# Shaping a minibinder against a DUF7344 protein

The target, a DUF7344 domain-containing protein from Haladaptatus: MPFDTLSENDRDAERWKTSATPDLDTLFTVFSNELRRETLFALQGEDRALSLSDLVGRLEGGTDERIRTSLVHAHLPMLEEARLVTWNRAQESVEMESFPEKYHRLLATVDRTA

The starting binder, 81 residues long: SLSKKEEREMLKEYLKDAKQSAKILRPLLRFIQKEAEEAEEEGEEDEDAFTPADVKQGKRFLKNFLKKRRKMKKYYKKNNQ

Predicted complex (target, then binder):
């Protein structure tokens, strides 16, 4: 860690690991990155799993190779640990998890802000 | 490892992304506040409603998020001289 002040944030972040359903800190952490937000919106618009290739093709912010690398090494692991998605590595597909309706309402609010 | 130029570009990208994320998190917090207030008045569906504790948690998160961005922006300015 480059800074000693991160210890306070680390303590708050650790409390969100114990829930079977994501808590608010987990959701805000996920929403603190554009690629993670866009991934959830792409999956929400589909009622079924997307192939990793289809998901990458729907996202912006770089080349497909760069986006795929970011998803595989950072964002999908984070979304999976937060129990927001199921990532089937053998099928190379991603599907949105079921979670409380209040979080669906929250996601709907975010997608439409400009 | 990363060159100084690469580190500078990664930090620049972080600061841009964090700024955009704050634009998303503020309306999220307002939405949570509105729902928490409405749920308290009706007293229904407490498990599916946001609560005053959720509002407090969200405010703390946003405060810490913005504090971190300010620290990283200050570091970026120092290392661009």
């Amino acid at each position: 860690m480059p800074f000693d002040t991160l210890s306070e944030n680390d303590r708050d972040a650790e409390r969100w690991k114990t829930s079977a359903t994501p808590d608010l800190d987990t959701l805000f952490t996920v929403f603190s990155n554009e690629l993670r937000r866009e991934t959830l919106f792409a999956l929400q618009g589909e009622d079924r799993a997307l192939s990793l290739s289809d998901l990458v093709g729907r996202l912006e912010g770089g080349t497909d190779e760069r986006i795929r690398t970011s998803l595989v090494h950072a964002h999908l692991p984070m979304l999976e640990e937060a129990r927001l998605v199921t990532w089937n590595r053998a099928q190379e597909s991603v599907e949105m998890e079921s979670f409380p309706e209040k979080y669906h309402r929250l996601l709907a609010t975010v997608d439409r802000t400009a | 490892s990363l060159s100084k130029k690469e580190e500078r570009e990664m930090l620049k990208e972080y600061l841009k992304d964090a700024k955009q994320s704050a634009k998303i998190l503020r309306p999220l917090l307002r939405f949570i506040q509105k729902e928490a207030e409405e749920a308290e008045e009706e007293g229904e569906e407490d498990e599916d409603a946001f609560t005053p504790a959720d509002v407090k948690q969200g405010k703390r998160f946003l405060k810490n998020f913005l504090k971190k961005r300010r620290k990283m922006k200050k570091y970026y300015k120092k290392n661009n001289q």

The site is mostly helical. Target Leu24, Phe28, Phe31, Leu106 and Val110 form a hydrophobic patch, with target Ser32, Asn33, Glu34 and Arg37 making a polar rim and target Lys102 and Arg105 a basic edge. The binder meets them with two helices and the loop between.

All structures and binding outcomes here are computed, and none is measured. Each variant is built on the current lead, initially the starting binder, and compared with it. Residues belong to the binder unless marked as the target's.

## The basic edge and the hydrophobic patch

Problem: What follows from Glu35Leu in helix 1 with Phe65Leu in helix 2?

Solution: The variant is expected to be a weaker binder. Leu35 rests against target Arg105 but cannot form the glutamate's salt bridge, and Leu65 loses the ring's contact with target Ser32. Hydrogen bonds from Asp17 and Ser21 to target Glu34 and Arg37 also disappear. The cost cannot be assigned to either change alone.

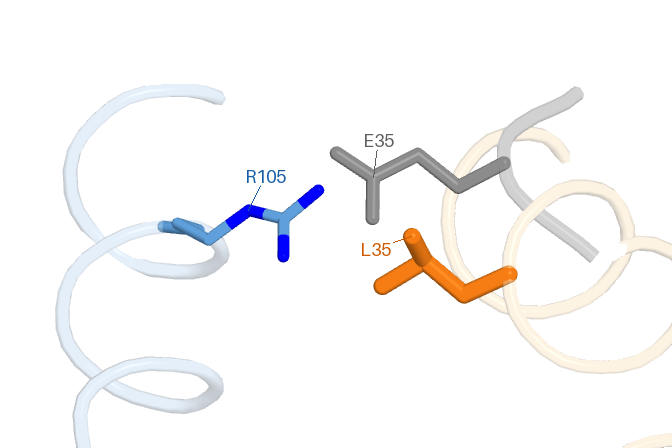
Glu35Leu beside target Arg105, with the old side chain gray, the new one orange and the target's residues blue. Each close-up shows one of several predicted models, with close polar atoms joined by dashes; the text goes by what most predictions agree on, which may be fewer bonds.

Problem: How do the loop changes Glu47Ile and Phe50Ala fare?

Solution: They are computed to be strongly unfavorable. Phe50 lies against target Lys102, Tyr103 and Leu106, whereas alanine finds no lasting contact, and the Glu35 salt bridge goes too. Glu47 has only a faint contact with target Lys102 to lose, so the missing ring is the likelier cause.

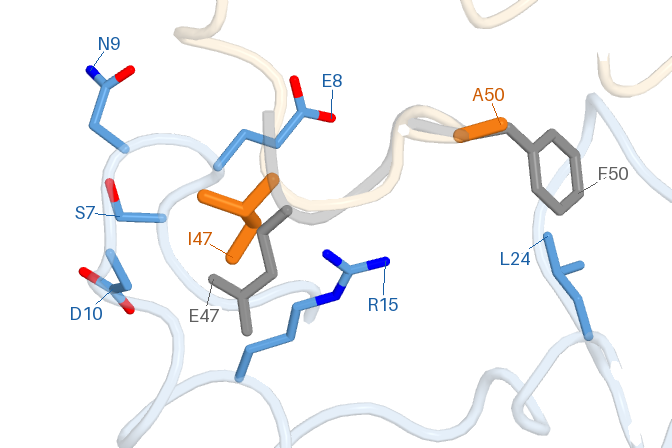
Phe50Ala and Glu47Ile, shown with target residues including Asp10, Arg15 and Leu24.

Problem: What happens when Glu35Gln accompanies Gly58Val in helix 2?

Solution: The pair is computed to be favorable and becomes the current lead. Glycine hardly reaches target Leu24 and Phe28, while valine packs against both, plausibly filling a hydrophobic gap. Asp54 also settles against target Leu24. Gln35 only grazes target Arg105, so the salt bridge appears dispensable here.

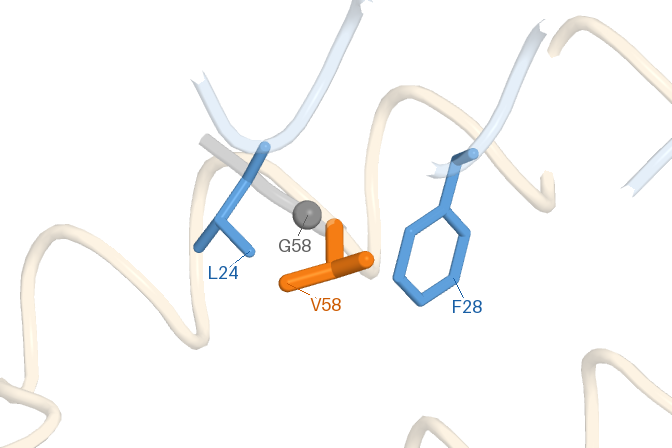
Gly58Val beside target Leu24 and Phe28.

## The polar contacts and the periphery

Problem: What is the effect of Asp17Glu in helix 1 with Gln57Asp in helix 2?

Solution: A much weaker binder is expected. Glu17 keeps the hydrogen bond to the backbone of target Glu34 but loses its hold on target Asn33. Gln57 hydrogen-bonds to target Asp25; the shorter Asp57 gives up that bond and may be repelled by the matching charge.

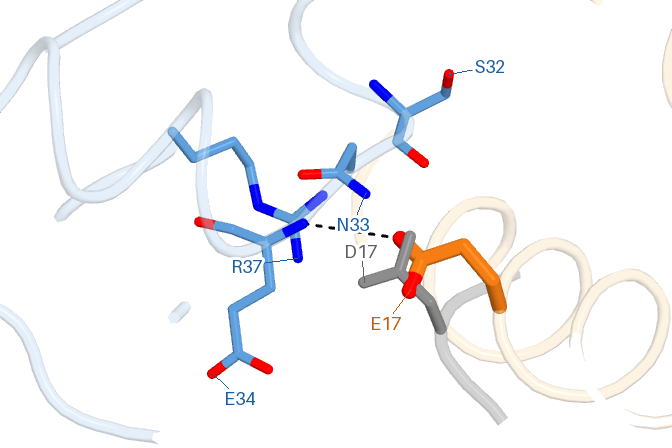
Asp17Glu with target Ser32, Asn33, Glu34 and Arg37.

Problem: How does a variant with Tyr14Trp in helix 1 and Glu47Pro in the loop compare?

Solution: It is expected to be a stronger binder, and both changes are carried forward. The contacts do not explain why. Neither residue at position 14 steadily engages the target, position 47 still just brushes target Lys102, and Asp17 loses its hydrogen bond to target Asn33. Proline might stiffen the loop in a useful shape.

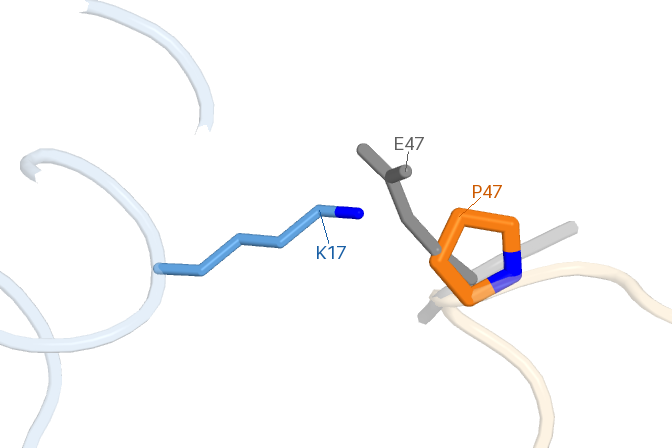
Glu47Pro, shown with target Lys17.

## The hydrophobic patch and its borders

Problem: What comes of Leu25Phe in helix 1 with Asp54Phe in helix 2?

Solution: The combination is computed to be highly unfavorable. In the current lead, Leu25 sits against target Phe28 and Phe31, and Asp54 against target Leu24. The variant cannot be placed reliably on the target, so crowding by the larger rings is only a possible explanation.

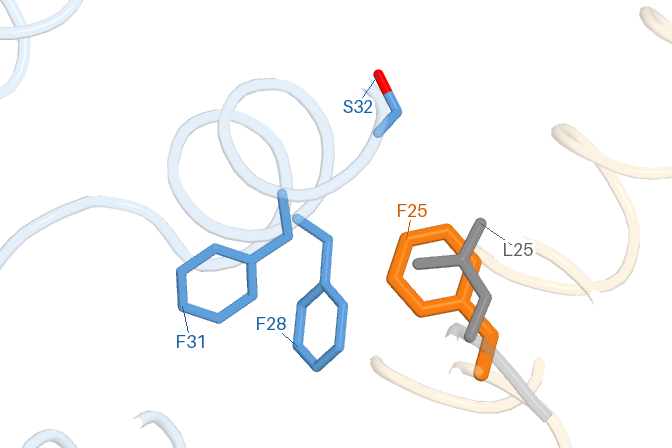
Leu25Phe with target Phe28, Phe31 and Ser32.

Problem: What do Ile32Gln in helix 1 and Asp48Leu in the loop do together?

Solution: They are expected to give a far weaker binder. Ile32 packs against target Phe28 and Leu106, while glutamine merely skims target Leu106 and Thr109. Leu48 gains packing on target Glu101, Lys102 and Arg105, but this apparently cannot offset a polar amide facing the hydrophobic patch.

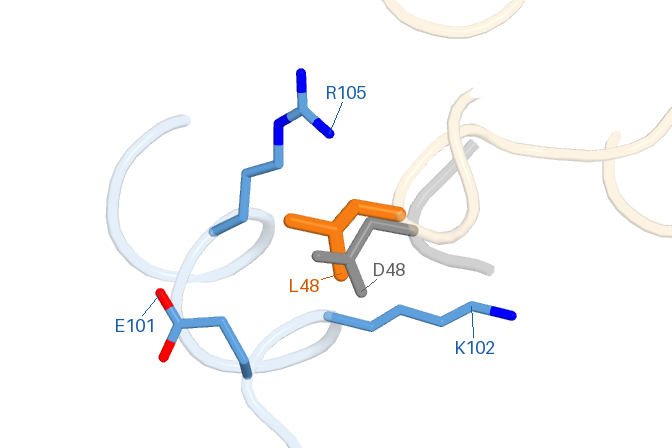
Asp48Leu beside target Glu101, Lys102 and Arg105.

Problem: How does the combination of Asp17Lys, Ile32Phe and Asp54Leu fare?

Solution: It is computed to be very unfavorable, and no dependable bound arrangement emerges. Asp17 lies near the like-charged target Glu34, but a lysine there could be repelled by target Arg37. Phe32 may be too bulky where isoleucine meets target Phe28 and Leu106, and Leu54 removes a charge beside target Leu24. Their effects cannot be separated.

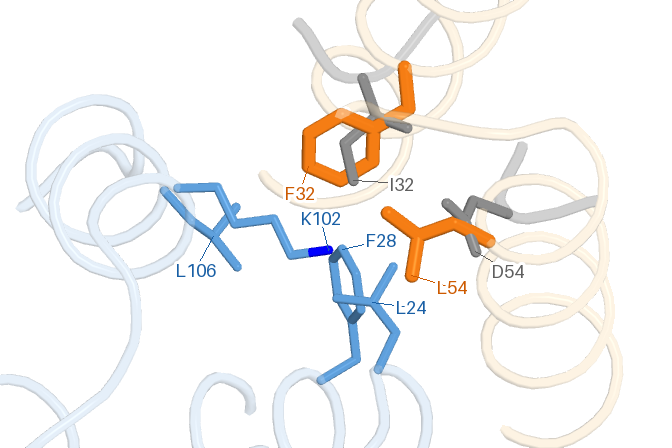
Ile32Phe and Asp54Leu with target Leu24, Phe28, Lys102 and Leu106.

Problem: What results from Phe31Leu in helix 1 with Val58Ala?

Solution: The pair is computed to be roughly neutral, and the current lead stays. Leu31 keeps target Leu106 but lets go of target Arg105 and Thr109, while Ala58 keeps target Phe28 but not target Leu24. New contacts may compensate: Ile32 reaches target Leu24, and Gln35 hydrogen-bonds to target Arg105.

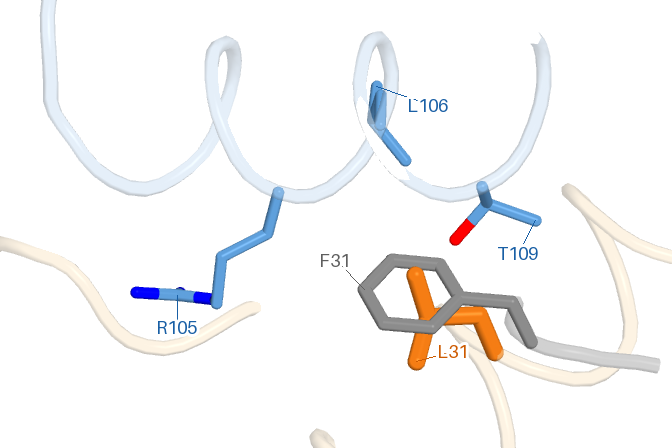
Phe31Leu beside target Arg105, Leu106 and Thr109.

Problem: What happens with Leu28Ile in helix 1 and Asp48Asn?

Solution: A weaker binder is expected. Leu28 nestles among target Phe28, Phe31, Leu106, Thr109 and Val110. Isoleucine, which branches closer to the backbone, misses target Leu106, suggesting that shape matters as well as hydrophobicity. Asn48 may contribute, since it removes a negative charge near the basic edge and loses a faint contact with target Arg105.

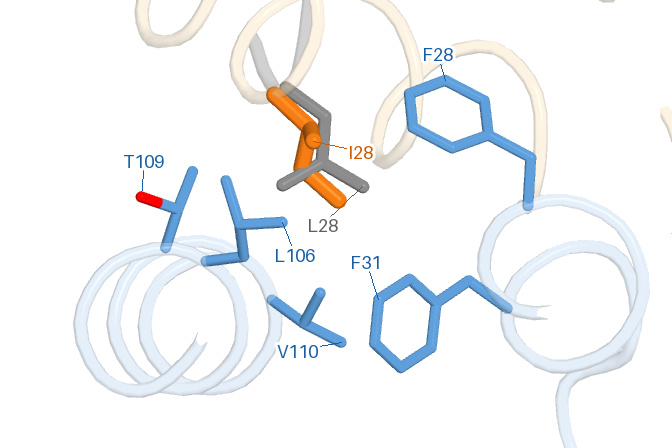
Leu28Ile among target Phe28, Phe31, Leu106, Thr109 and Val110.

## The polar rim, the loop and helix 2

Problem: How do Glu13Asn and Ser21Glu in helix 1 fare alongside Ala49Ser in the loop?

Solution: Together they are computed to be strongly unfavorable. Ser21 hydrogen-bonds to target Arg37 and the backbone of target Ser32 and Asn33, whereas Glu21 retains only packing on target Ser32. Asp17 loses its rim contacts, and Asn13 its slight touch on target Arg66. Glutamate is probably too long for this spot, and new loop hydrogen bonds to target Lys102 do not rescue the variant.

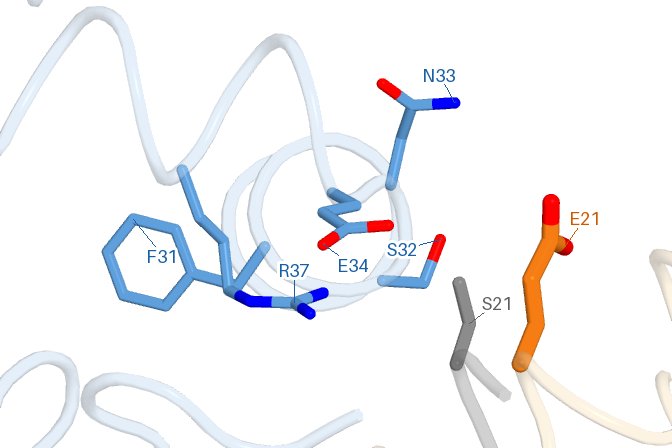
Ser21Glu with target Ser32, Asn33, Glu34 and Arg37.

Problem: What is the effect of Asp48Ser with Val58Tyr?

Solution: This variant is expected to be a much weaker binder. Ser48 gains a backbone hydrogen bond to target Arg105, but the binder shifts. Tyr58 contacts target Phe28 without reaching target Leu24, Leu28 leaves target Phe28, and Leu25 leaves target Phe31. The large ring plausibly pries the hydrophobic surfaces apart.

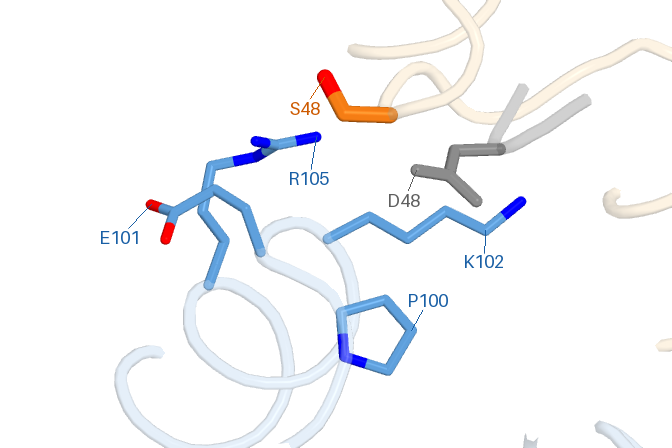
Asp48Ser beside target Pro100, Glu101, Lys102 and Arg105.

Problem: What follows from Phe31Ile, Pro47Ala and the helix 2 change Phe61Ile?

Solution: The set is computed to be highly unfavorable, leaving the binder's placement uncertain. In the current lead, Phe61 covers target Asp25, Phe28 and Thr29, and binder Phe31 covers target Arg105, Leu106 and Thr109. Isoleucines may fit these surfaces poorly, and Ala47 may loosen the loop, but no single cause can be identified.

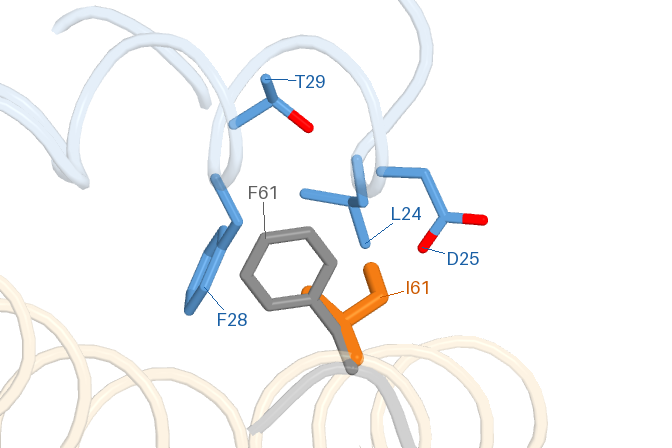
Phe61Ile, overlaid on the earlier pose, with target Leu24, Asp25, Phe28 and Thr29.

Problem: How does Asp17Glu fare when paired with Val58Asn?

Solution: A far weaker binder is expected, with no trustworthy pose from which to read contacts. Asparagine would put a polar group where valine meets target Leu24 and Phe28, and glutamate lengthens the side chain beside target Asn33 and Glu34. Both variants containing Glu17 fare badly, although neither isolates it.

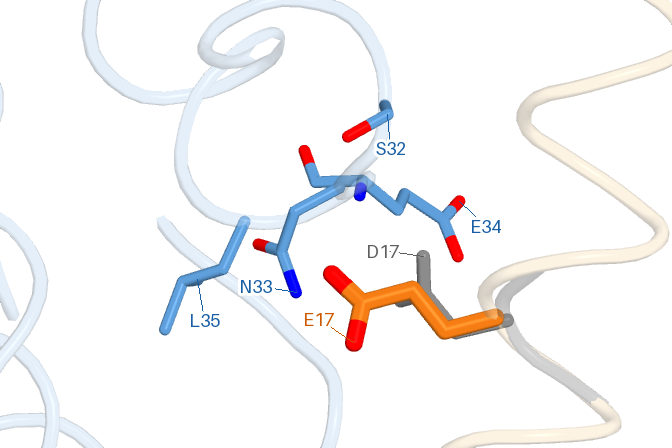
Asp17Glu, overlaid on the earlier pose, with target Ser32, Asn33, Glu34 and Leu35.

Problem: What do Pro27Ala and Phe31Leu in helix 1 do together with Phe50Tyr?

Solution: They are computed to be favorable, and this variant becomes the current lead. Tyr50 keeps the ring's contact with target Leu106, adds target Leu24, and trades packing on target Lys102 for a hydrogen bond to its backbone. Leu31 holds target Arg105 and Leu106 but not Thr109. Ala27, like proline, hardly touches the target but may make a more regular helix. Asp17 also regains its hydrogen bond to target Asn33 and forms a salt bridge with target Arg37. The credit belongs to the set.

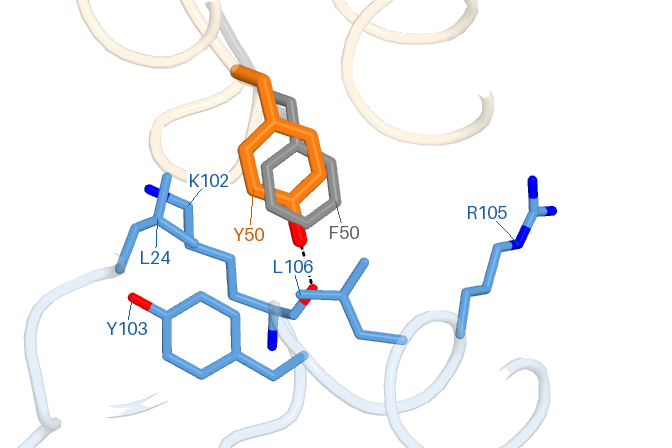
Phe50Tyr among target Leu24, Lys102, Tyr103, Arg105 and Leu106.

Problem: What comes of Asp48Gln, Asp54Ile and Val58Ile?

Solution: The variant is expected to be a much weaker binder, and it sits differently on the target. Position 48 moves from target Lys102 toward target Ser32, position 54 from target Leu24 to target Arg37, and position 58 from target Leu24 and Phe28 to target Phe31. Asp17 loses its hydrogen bonds and salt bridge. A more hydrophobic helix 2 may encourage this alternative placement.

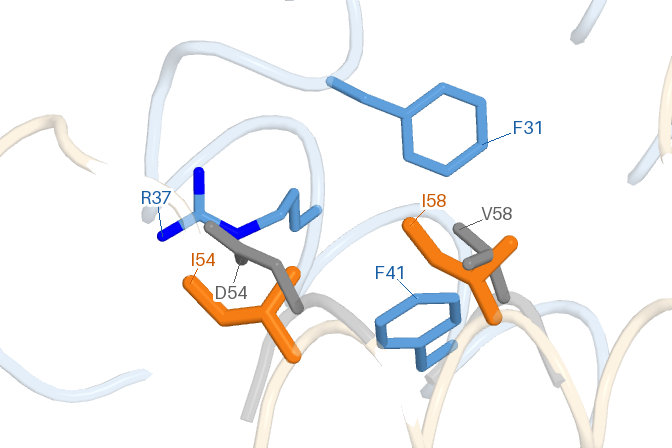
Val58Ile and Asp54Ile with target Phe31, Arg37 and Phe41.

## The whole interface

The best design carries Tyr14Trp, Pro27Ala, Phe31Leu, Glu35Gln, Glu47Pro, Phe50Tyr and Gly58Val. It is expected to be a far stronger binder than the starting design, and its interface is predicted with confidence.

Its sequence: SLSKKEEREMLKEWLKDAKQSAKILRALLRLIQKQAEEAEEEGEEDPDAYTPADVKQVKRFLKNFLKKRRKMKKYYKKNNQ

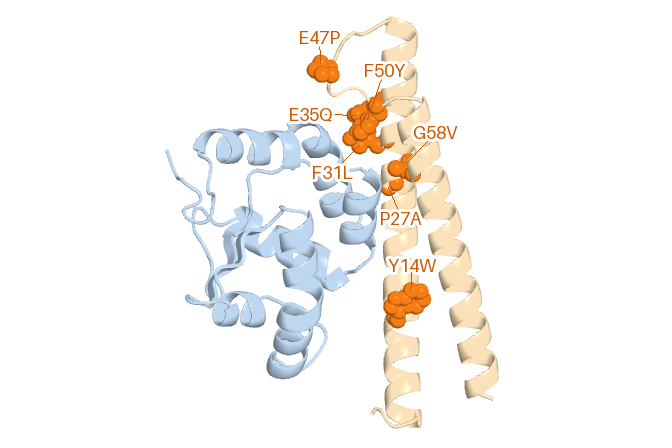
The final complex, with the target pale blue, the binder pale orange and side chains that differ from the start as orange spheres.

## What this target wants from a binder

Every variant combines changes, so preferences at single positions are inferences. The predictions favor a closely fitted nonpolar face over the hydrophobic patch: Ile24, Leu25, Leu28, Leu31 and Ile32 from helix 1, with Val58 and Phe61 from helix 2. Position 31 accepts leucine or phenylalanine. Position 58 suits a small nonpolar side chain, with alanine apparently tolerated. Loop position 50 calls for an aromatic ring, and tyrosine can add a hydrogen bond.

Around that face, the predictions favor short polar side chains, Asp17 and Ser21, against target Ser32, Asn33, Glu34 and Arg37, and the neutral Gln57 beside target Asp25. They also favor keeping Asp48 and Asp54, since every variant replacing either fares worse. A salt bridge from position 35 appears optional.

The predictions weigh against longer side chains at 17 and 21, bulky rings at 25, 32 and 58, polar amides at 32 and 58, hydrophobic replacements at 54, an acid at 57, and removal of the ring at 50 or 61.